# Editing a minibinder against a family 2 glycosyl transferase

The target was a family 2 glycosyl transferase from Bacteroidota.

Target sequence: MFAFELLKMGPKISIVTICYNSQDYIEDAINSIISQDYNNKEFVIVDGCSTDNTLQIIEKYKNQIDIVISEPDKGISDAFNKGINVSTGDIIGLINSDDLLCEGALKKLAQHYRPGVDVFRGNSIFWNDKSGFQGRDIPTMHFPVVPYKLHICHQSTFIRKDAYKKYGNYLLDFKYMMDLELLRRFSRLGANFEYIDADLAVFRLGGVSQESEGKKWEERKKVILLNGGNNFHVLLFKCYLLFRQGLKKLATLFGEDFRLRFITQKV

Starting binder: DEEFFASFFEEMKLGALYLIALATGNPALEQFAKESWLRLNGIGDTRGVTREEFLSFLDGDPLSASSSEAARRYYDDDDDDRR

This is the structural model for those sequences.
């Protein structure tokens, strides 16, 4: 009798959603979490002192959110760490304000939960909500020294709270690749990873927009060097990135040339 | 390292095929090259990928927590202490 009741409860799952000026997205993220068919959950929102309608939207759901923190932060890594530190669940998922949990995701996680596993990883669906384009992003389970073809799938990765205590939280020095750094560090330090062959979360694709490449490059170098690489591996990775950037530039030029030629021929 | 070089070589071949498709105005070859490149890079169920979508994946950056549209707002502020 009691053993059956304990199995039905399952692990406590904390979902941390970080947000900053997310009025366009936050309600969908909230609804994807509160609609989950798993009762033993904790919902934490960490807001970075939003100045748009984000907090007003969150207020509409306050009775379905267990913890709300709203204060200035030092970036994404800091916001994640605040959420982890106040979470009380056995396992923690980190969802951006424009991510979604898939239907049934928490129930599937609970069915695979085992005390000996530190990191559970499922598939992420990337979705362009303007074009309708979708694809399945299968998480990287093996981390090569040169970080090519990595599938981080951060929103579909769930980590035991005790693993954060043992191996550490997100590093504030990483502003762009904090999730890659953490996963490689956990792997290097011997954390136990398990793949769940199920779609657990949705990554909403933004439009074409670019961050500072110089700052991202410095973080990519650090990840290589911290995980058994040397300057030769850094050079190889740089050559690889330059190849992709060159291919993109050539493809853009070929596309523009054909458009201009087609327009000219009509004249 | 050997797996890296093999993968890089195959990406170069698909990249060349893609450029040939653009230069020759062959939309079927273009779509084949785009979808083949995405599959080589472990991205499934990508039928109907547009040129714009493909180019956005080509830069080699993994999709991280910092890559989402909402996350980028953390970096649009001029206040370094804030964001």
């Amino acid at each position: 009798m009691f053993a059956f009741e304990l199995l039905k409860m399952g692990p406590k799952i904390s979902i941390v959603t970080i947000c900053y000026n997310s009025q366009d997205y936050i309600e969908d993220a909230i609804n994807s979490i509160i609609s989950q068919d798993y009762n033993n959950k904790e919902f934490v929102i960490v807001d970075g002192c939003s100045t748009d309608n984000t907090l007003q939207i969150i207020e509409k759901y306050k009775n379905q959110i267990d913890i709300v923190i709203s204060e200035p932060d030092k970036g994404i890594s800091d916001a994640f760490n605040k959420g982890i530190n106040v979470s009380t669940g056995d396992i923690i998922g980190l969802i951006n304000s424009d991510d979604l949990l898939c239907e049934g995701a928490l129930k599937k996680l609970a069915q695979h939960y085992r005390p000996g596993v530190d990191v559970f990883r499922g598939n992420s669906i990337f979705w362009n909500d303007k074009s309708g384009f979708q694809g399945r992003d299968i998480p990287t389970m093996h981390f090569p020294v040169v970080p090519y073809k990595l599938h981080i799938c951060h929103q579909s990765t769930f980590i035991r709270k005790d693993a954060y205590k043992k191996y550490g939280n997100y590093l504030l020095d990483f502003k762009y690749m904090m999730d890659l750094e953490l996963l490689r560090r956990f792997s290097r330090l011997g954390a136990n990873f398990e793949y769940i062959d199920a779609d657990l979360a949705v990554f909403r694709l933004g439009g074409v927009s670019q961050e500072s490449e110089g700052k991202k490059w410095e973080e990519r170098k650090k990840v290589i060097l911290l995980n058994g690489g040397n300057n030769f591996h850094v050079l190889l990775f740089k050559c690889y990135l330059l190849f992709r950037q060159g291919l993109k530039k050539l493809a853009t030029l070929f596309g523009e040339d054909f458009r201009l030629r087609f327009i000219t021929q009509k004249v | 390292d050997e797996e890296f070089f093999a993968s890089f070589f195959e990406e170069m071949k698909l990249g060349a095929l893609y450029l040939i498709a653009l230069a020759t105005g062959n939309p079927a070859l273009e779509q084949f090259a785009k979808e083949s490149w995405l599959r080589l890079n472990g991205i499934g169920d990508t039928r109907g990928v547009t040129r714009e979508e493909f180019l956005s994946f080509l830069d080699g950056d993994p999709l991280s927590a910092s890559s989402s549209e909402a996350a980028r707002r953390y970096y649009d502020d001029d206040d370094d202490d804030r964001r």

All structures and changes in binding were computed predictions, unconfirmed by measurement.

## S66M+S67F

The S66M+S67F candidate's predicted grip was about as tight as before. Binder loop residue S66 had hydrogen-bonded to the backbone of target Y176. Methionine instead lay against target F80, H154, M178 and D179, while F67 reached target Y176 and V208. The added packing may have been offset by lost contacts at binder P62 and S64. The starting design remained the running best.

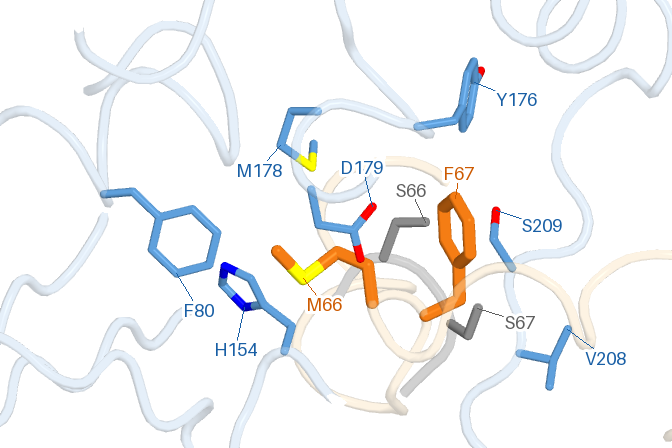
S66M+S67F near target F80, H154, Y176 and V208, with old side chains gray, new ones orange and target residues blue. Dashes in these pictures mark polar contacts in a single prediction; the text counts only contacts that most of the models share.

## L22M+A71P

With L22M+A71P, predicted binding got much worse. In helix 1, leucine had touched target A251 and F254; methionine kept only F254, and the pose shifted. Proline, lacking a backbone NH, may also have disturbed helix 4. Both edits were dropped.

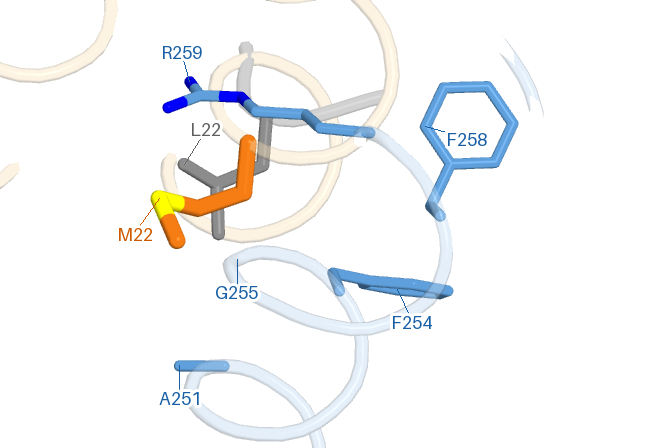
L22M beside target A251 and F254.

## L40Q+R73P

L40Q+R73P was a predicted setback and was discarded. Q40 preserved the backbone hydrogen bond to target K149. In helix 4, R73 had formed a salt bridge with target D24 and a hydrogen bond to the backbone of target N21. Proline merely rested on target Y20, so losing those polar links was a plausible cause.

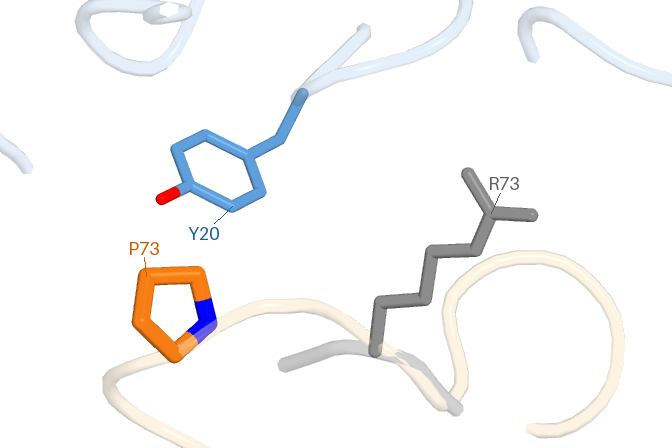
R73P near target Y20, with the old binder overlaid on the new pose.

## L19V+L58Y

The L19V+L58Y candidate's modelled grip was looser, and it was set aside. In helix 1, L19 had spanned target L247, L250, A251 and F254, and the shorter valine no longer reached L247. In helix 3, Y58 retained leucine's contacts with target L247 and K248. Thinner hydrophobic packing or tyrosine's bulk could have been responsible.

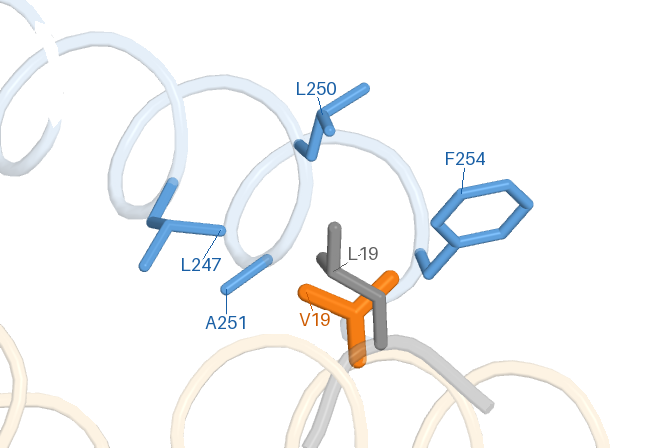
L19V against target L247, L250, A251 and F254.

## F8L+L58T

When it came to F8L+L58T, predicted binding got worse. L8 still touched target Y240 and F243 from helix 1. The small, polar T58 gave up packing on target L247 and K248, making a backbone hydrogen bond to target R244 instead, perhaps a poor trade. Neither edit was kept.

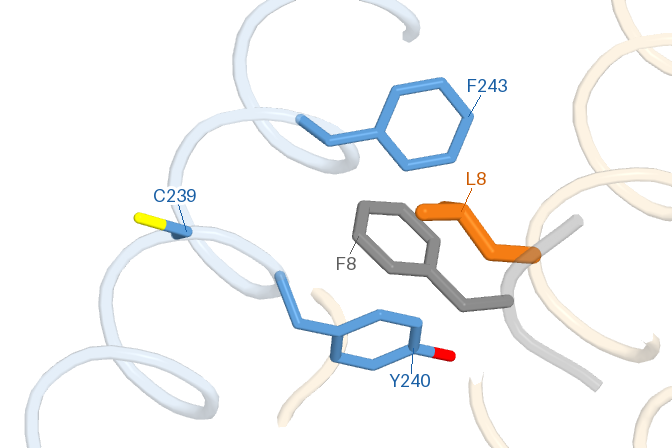
F8L beside target C239, Y240 and F243.

## I43A+S56I

The prediction for I43A+S56I was a setback. Binder loop residue I43 had touched target F126 and H151, but alanine reached only F126, and nearby binder D45 lost its salt bridge to target R136. In helix 3, I56 only grazed target L205, apparently too little to compensate. The running best stood.

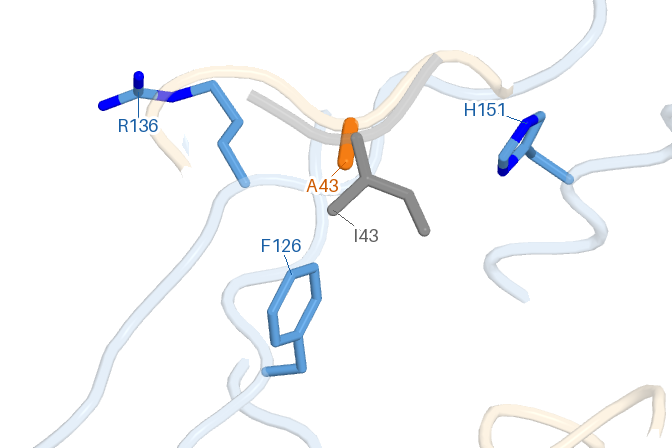
I43A near target F126, R136 and H151.

## P62R+D76R

The P62R+D76R candidate's predicted grip was tighter, and it became the running best. The contacts explained this poorly: P62 had packed on target L150, I152 and M177, whereas both new loop arginines barely met the target. Binder D61 did lose its close approach to the like-charged target E213, so relieved repulsion may have helped. Neither edit could be credited alone.

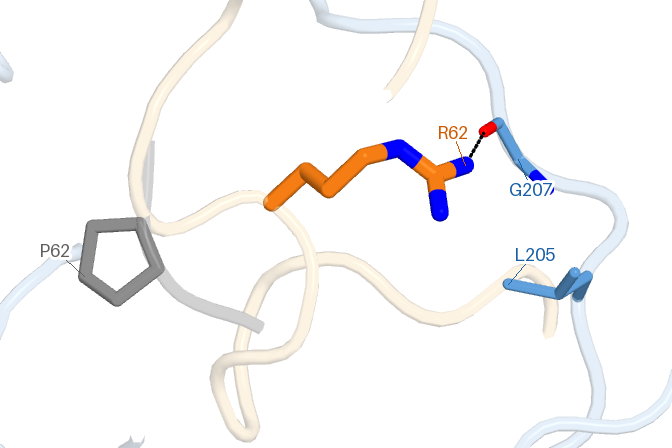
P62R near target L205 and G207, with the old binder overlaid on the new pose.

## E3R+L58M

With E3R+L58M, computed binding got worse, and both edits were dropped. In helix 1, R3 made a backbone hydrogen bond to target Y148, while M58 touched target L247 and K248 as leucine had. The contacts offered no clear explanation.

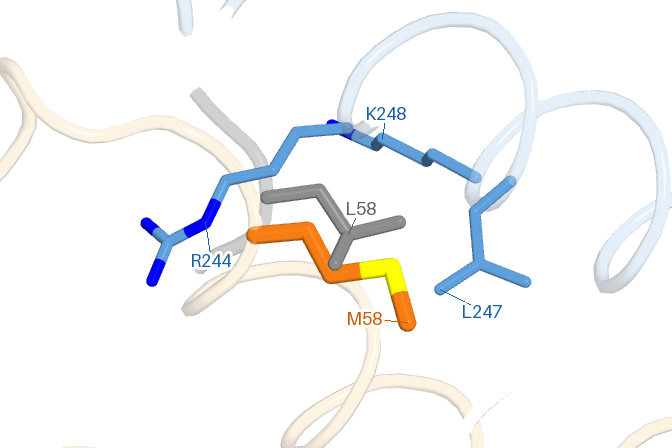
L58M beside target R244, L247 and K248.

## V49L

V49L was a predicted improvement and joined the running best. Both side chains packed on target F133, but with leucine the surrounding loop engaged further: binder T46 also met F133, and binder G42 and R47 formed backbone hydrogen bonds with target I138 and Q134. The longer hydrophobic side chain probably seated the loop better along the target's strand.

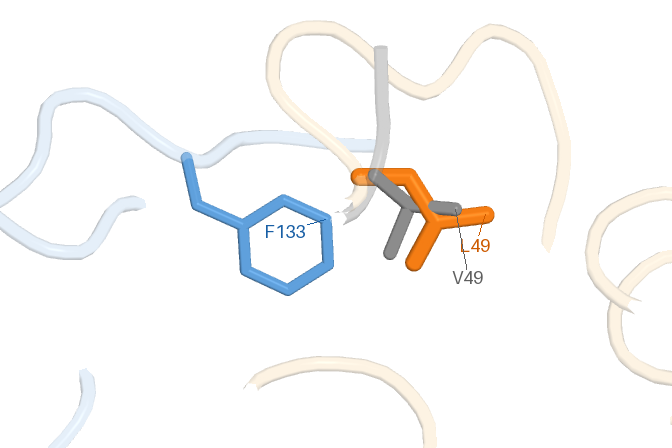
V49L against target F133.

## E3N+D59T

The E3N+D59T candidate's expected grip was essentially unchanged, so it was not adopted. N3 exchanged a hydrogen bond to target H142 for a backbone one to target Y148. In helix 3, T59 replaced a salt bridge to target K248 with a hydrogen bond and packed on target R244, Q245 and K248. These trades appeared to balance.

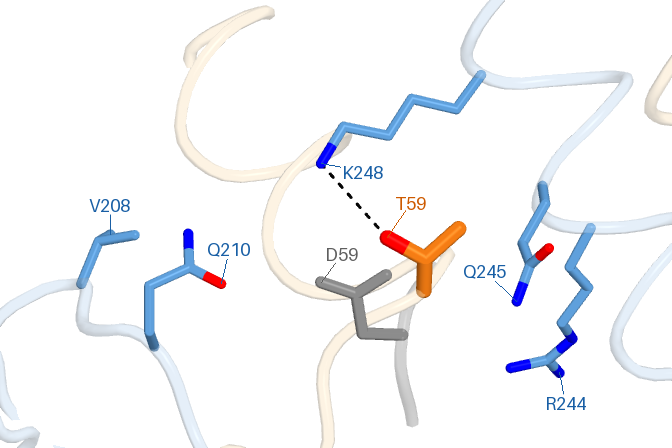
D59T near target Q210, R244, Q245 and K248.

## F8L+G44S

For F8L+G44S, predicted binding stayed about level, as did the running best. L8 held target Y240 but lost F243, and S44 preserved the loop's backbone pairing with target R136. F8L seemed tolerable here, which cast suspicion on L58T in the earlier pairing, although the backgrounds differed.

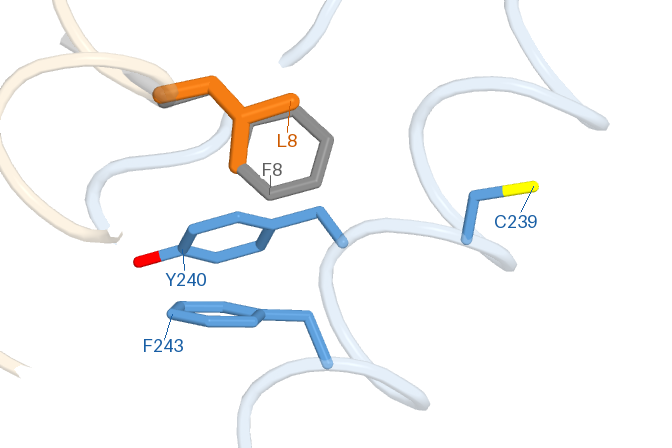
F8L near target C239, Y240 and F243.

## L58W+A65K

L58W+A65K was a large predicted setback and was discarded. W58 still touched target L247 and K248. Binder loop residue A65 had nestled against target H154, its backbone hydrogen-bonded to target N96 and D179. Lysine lost all of this and lay on target F203, suggesting it was too long for the site, though tryptophan's bulk may also have hurt.

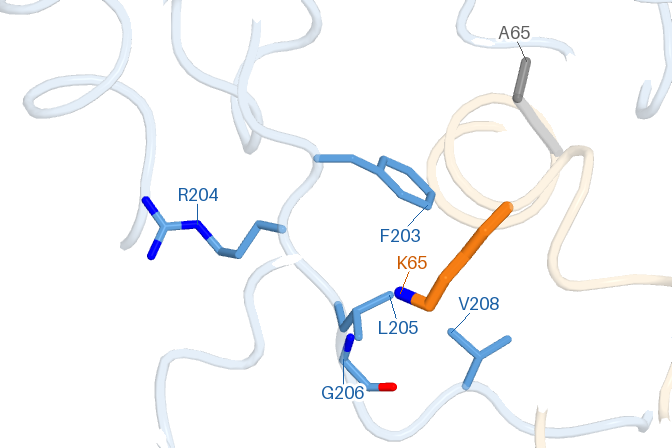
A65K near target F203 and L205, with the old binder overlaid on the new pose.

## G60P+Y74R

The G60P+Y74R candidate's modelled grip was neither tighter nor looser, and it was not kept. In the loop, P60 gained packing on target L150 and L241 and a backbone hydrogen bond to target R220. In helix 4, Y74 had packed on target I18, Y20, G75 and I76; arginine formed a salt bridge with target D73 instead. The new contacts may have compensated for the ring.

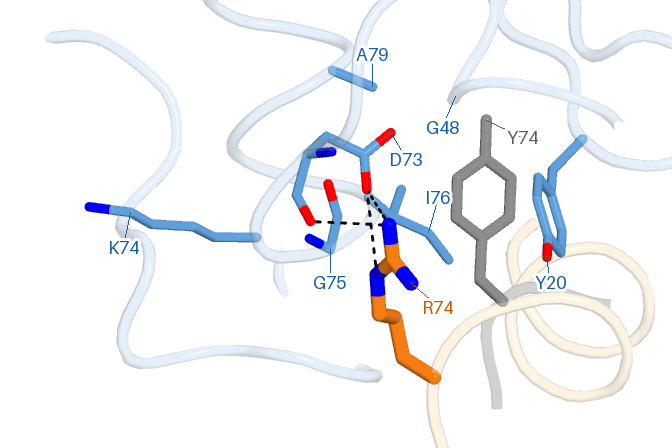
Y74R among target Y20, D73, G75 and I76.

## S7H+L63G

With S7H+L63G, predicted binding got better, giving a new running best. In helix 1, histidine kept serine's contact with target Y148 and added packing and a hydrogen bond to target Y240. G63 surrendered leucine's packing on target F126, D137 and F203, but paired its backbone with target C153 and H154. Glycine's flexibility plausibly allowed that approach, though either edit could have driven the gain.

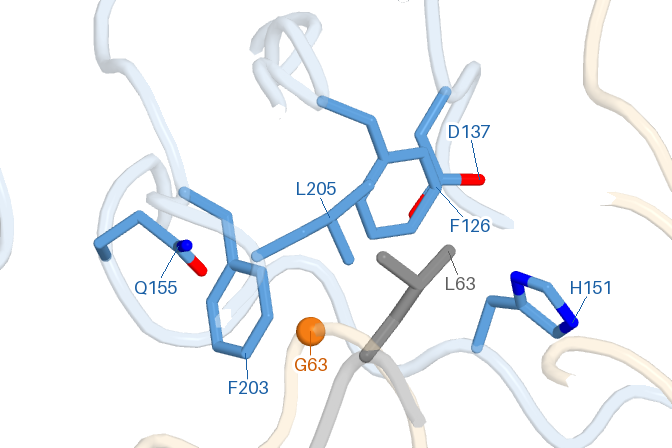
L63G near target F126, D137, H151 and F203.

## F4I+Y74V

F4I+Y74V came out as a predicted setback and was dropped. In helix 1, I4 lost phenylalanine's contacts with target L236 and Y240 while picking up P144. V74 made no lasting contact, forfeiting tyrosine's packing and its hydrogen bond to the backbone of target C19. Unlike arginine, valine offered nothing in exchange, though either missing ring could have mattered.

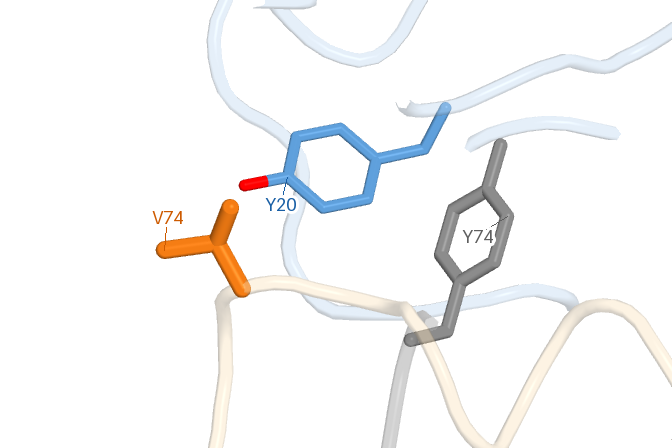
Y74V near target Y20, with the old binder overlaid on the new pose.

## L22F+L40E

The L22F+L40E candidate's predicted grip was far looser, and the running best stayed. F22 kept target A251 and F254 and added G255. In helix 2, E40 lost the backbone hydrogen bond to target K149, and nearby binder I43 slipped off target G135 and D137. That loosening may have outweighed any benefit from the larger ring.

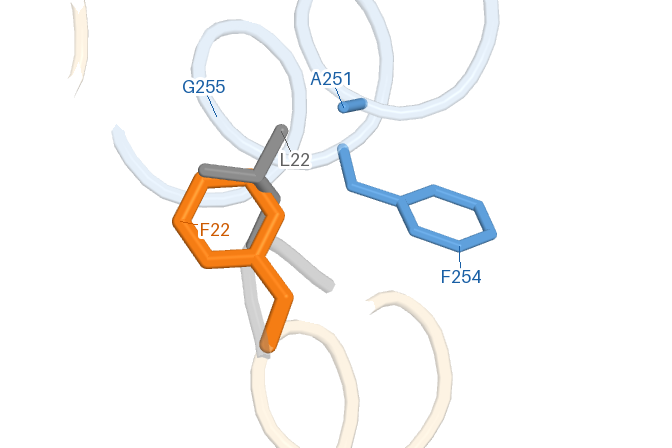
L22F against target A251, F254 and G255.

## L49K+S68A

When it came to L49K+S68A, computed binding got much worse, and neither edit was retained. K49 still touched target F133, but its charge probably suited that aromatic surface less well. In the later loop, A68 lacked serine's hydroxyl and lost both the hydrogen bond to target D98 and the packing on target F203.

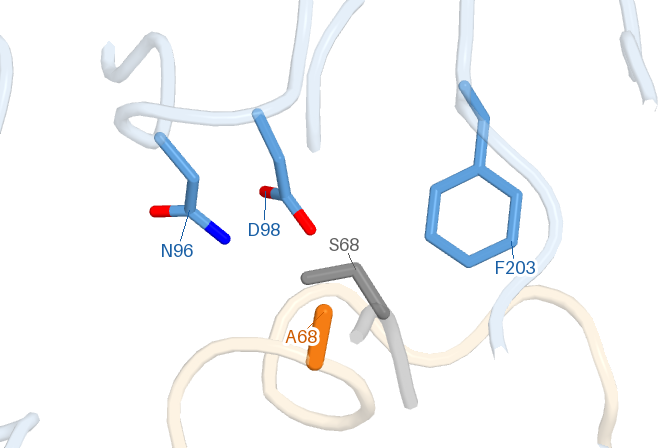
S68A near target N96, D98 and F203.

## The final design

The overall best carried S7H+V49L+P62R+L63G+D76R. It was predicted to bind far better than the start, with a confidently modelled interface.

Final binder: DEEFFAHFFEEMKLGALYLIALATGNPALEQFAKESWLRLNGIGDTRGLTREEFLSFLDGDRGSASSSEAARRYYRDDDDDRR

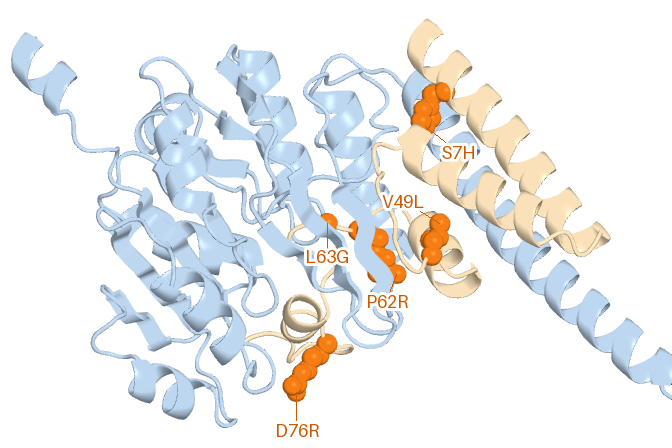
The final complex, with the target pale blue, the binder pale orange and side chains changed from the start as orange spheres.

## What this target wanted from a binder

The predictions favored hydrophobic coverage of the target's helical surface from L236 to F254, supplied by binder F4, L19, L22 and L58, with H7 adding a hydrogen bond to target Y240. Along the target's strands, they favored backbone pairing supported by binder I43 and L49, the only edit tested alone. Binder G63 and A65 suggested that small residues let the backbone reach target C153, H154, N96 and D179. Polar links from binder S68 to target D98 and from binder R73 to target N21, along with the ring of binder Y74, also appeared worth keeping. The arginines at binder positions 62 and 76 helped as a pair, for uncertain reasons.

The predictions disfavored candidates that shortened binder positions 19 or 43, put lysine at 49 or 65, or put proline into helix 4. Every candidate replacing binder L22, L40 or L58 also fared worse. Each of these carried a second edit, so the cautions remained inferences.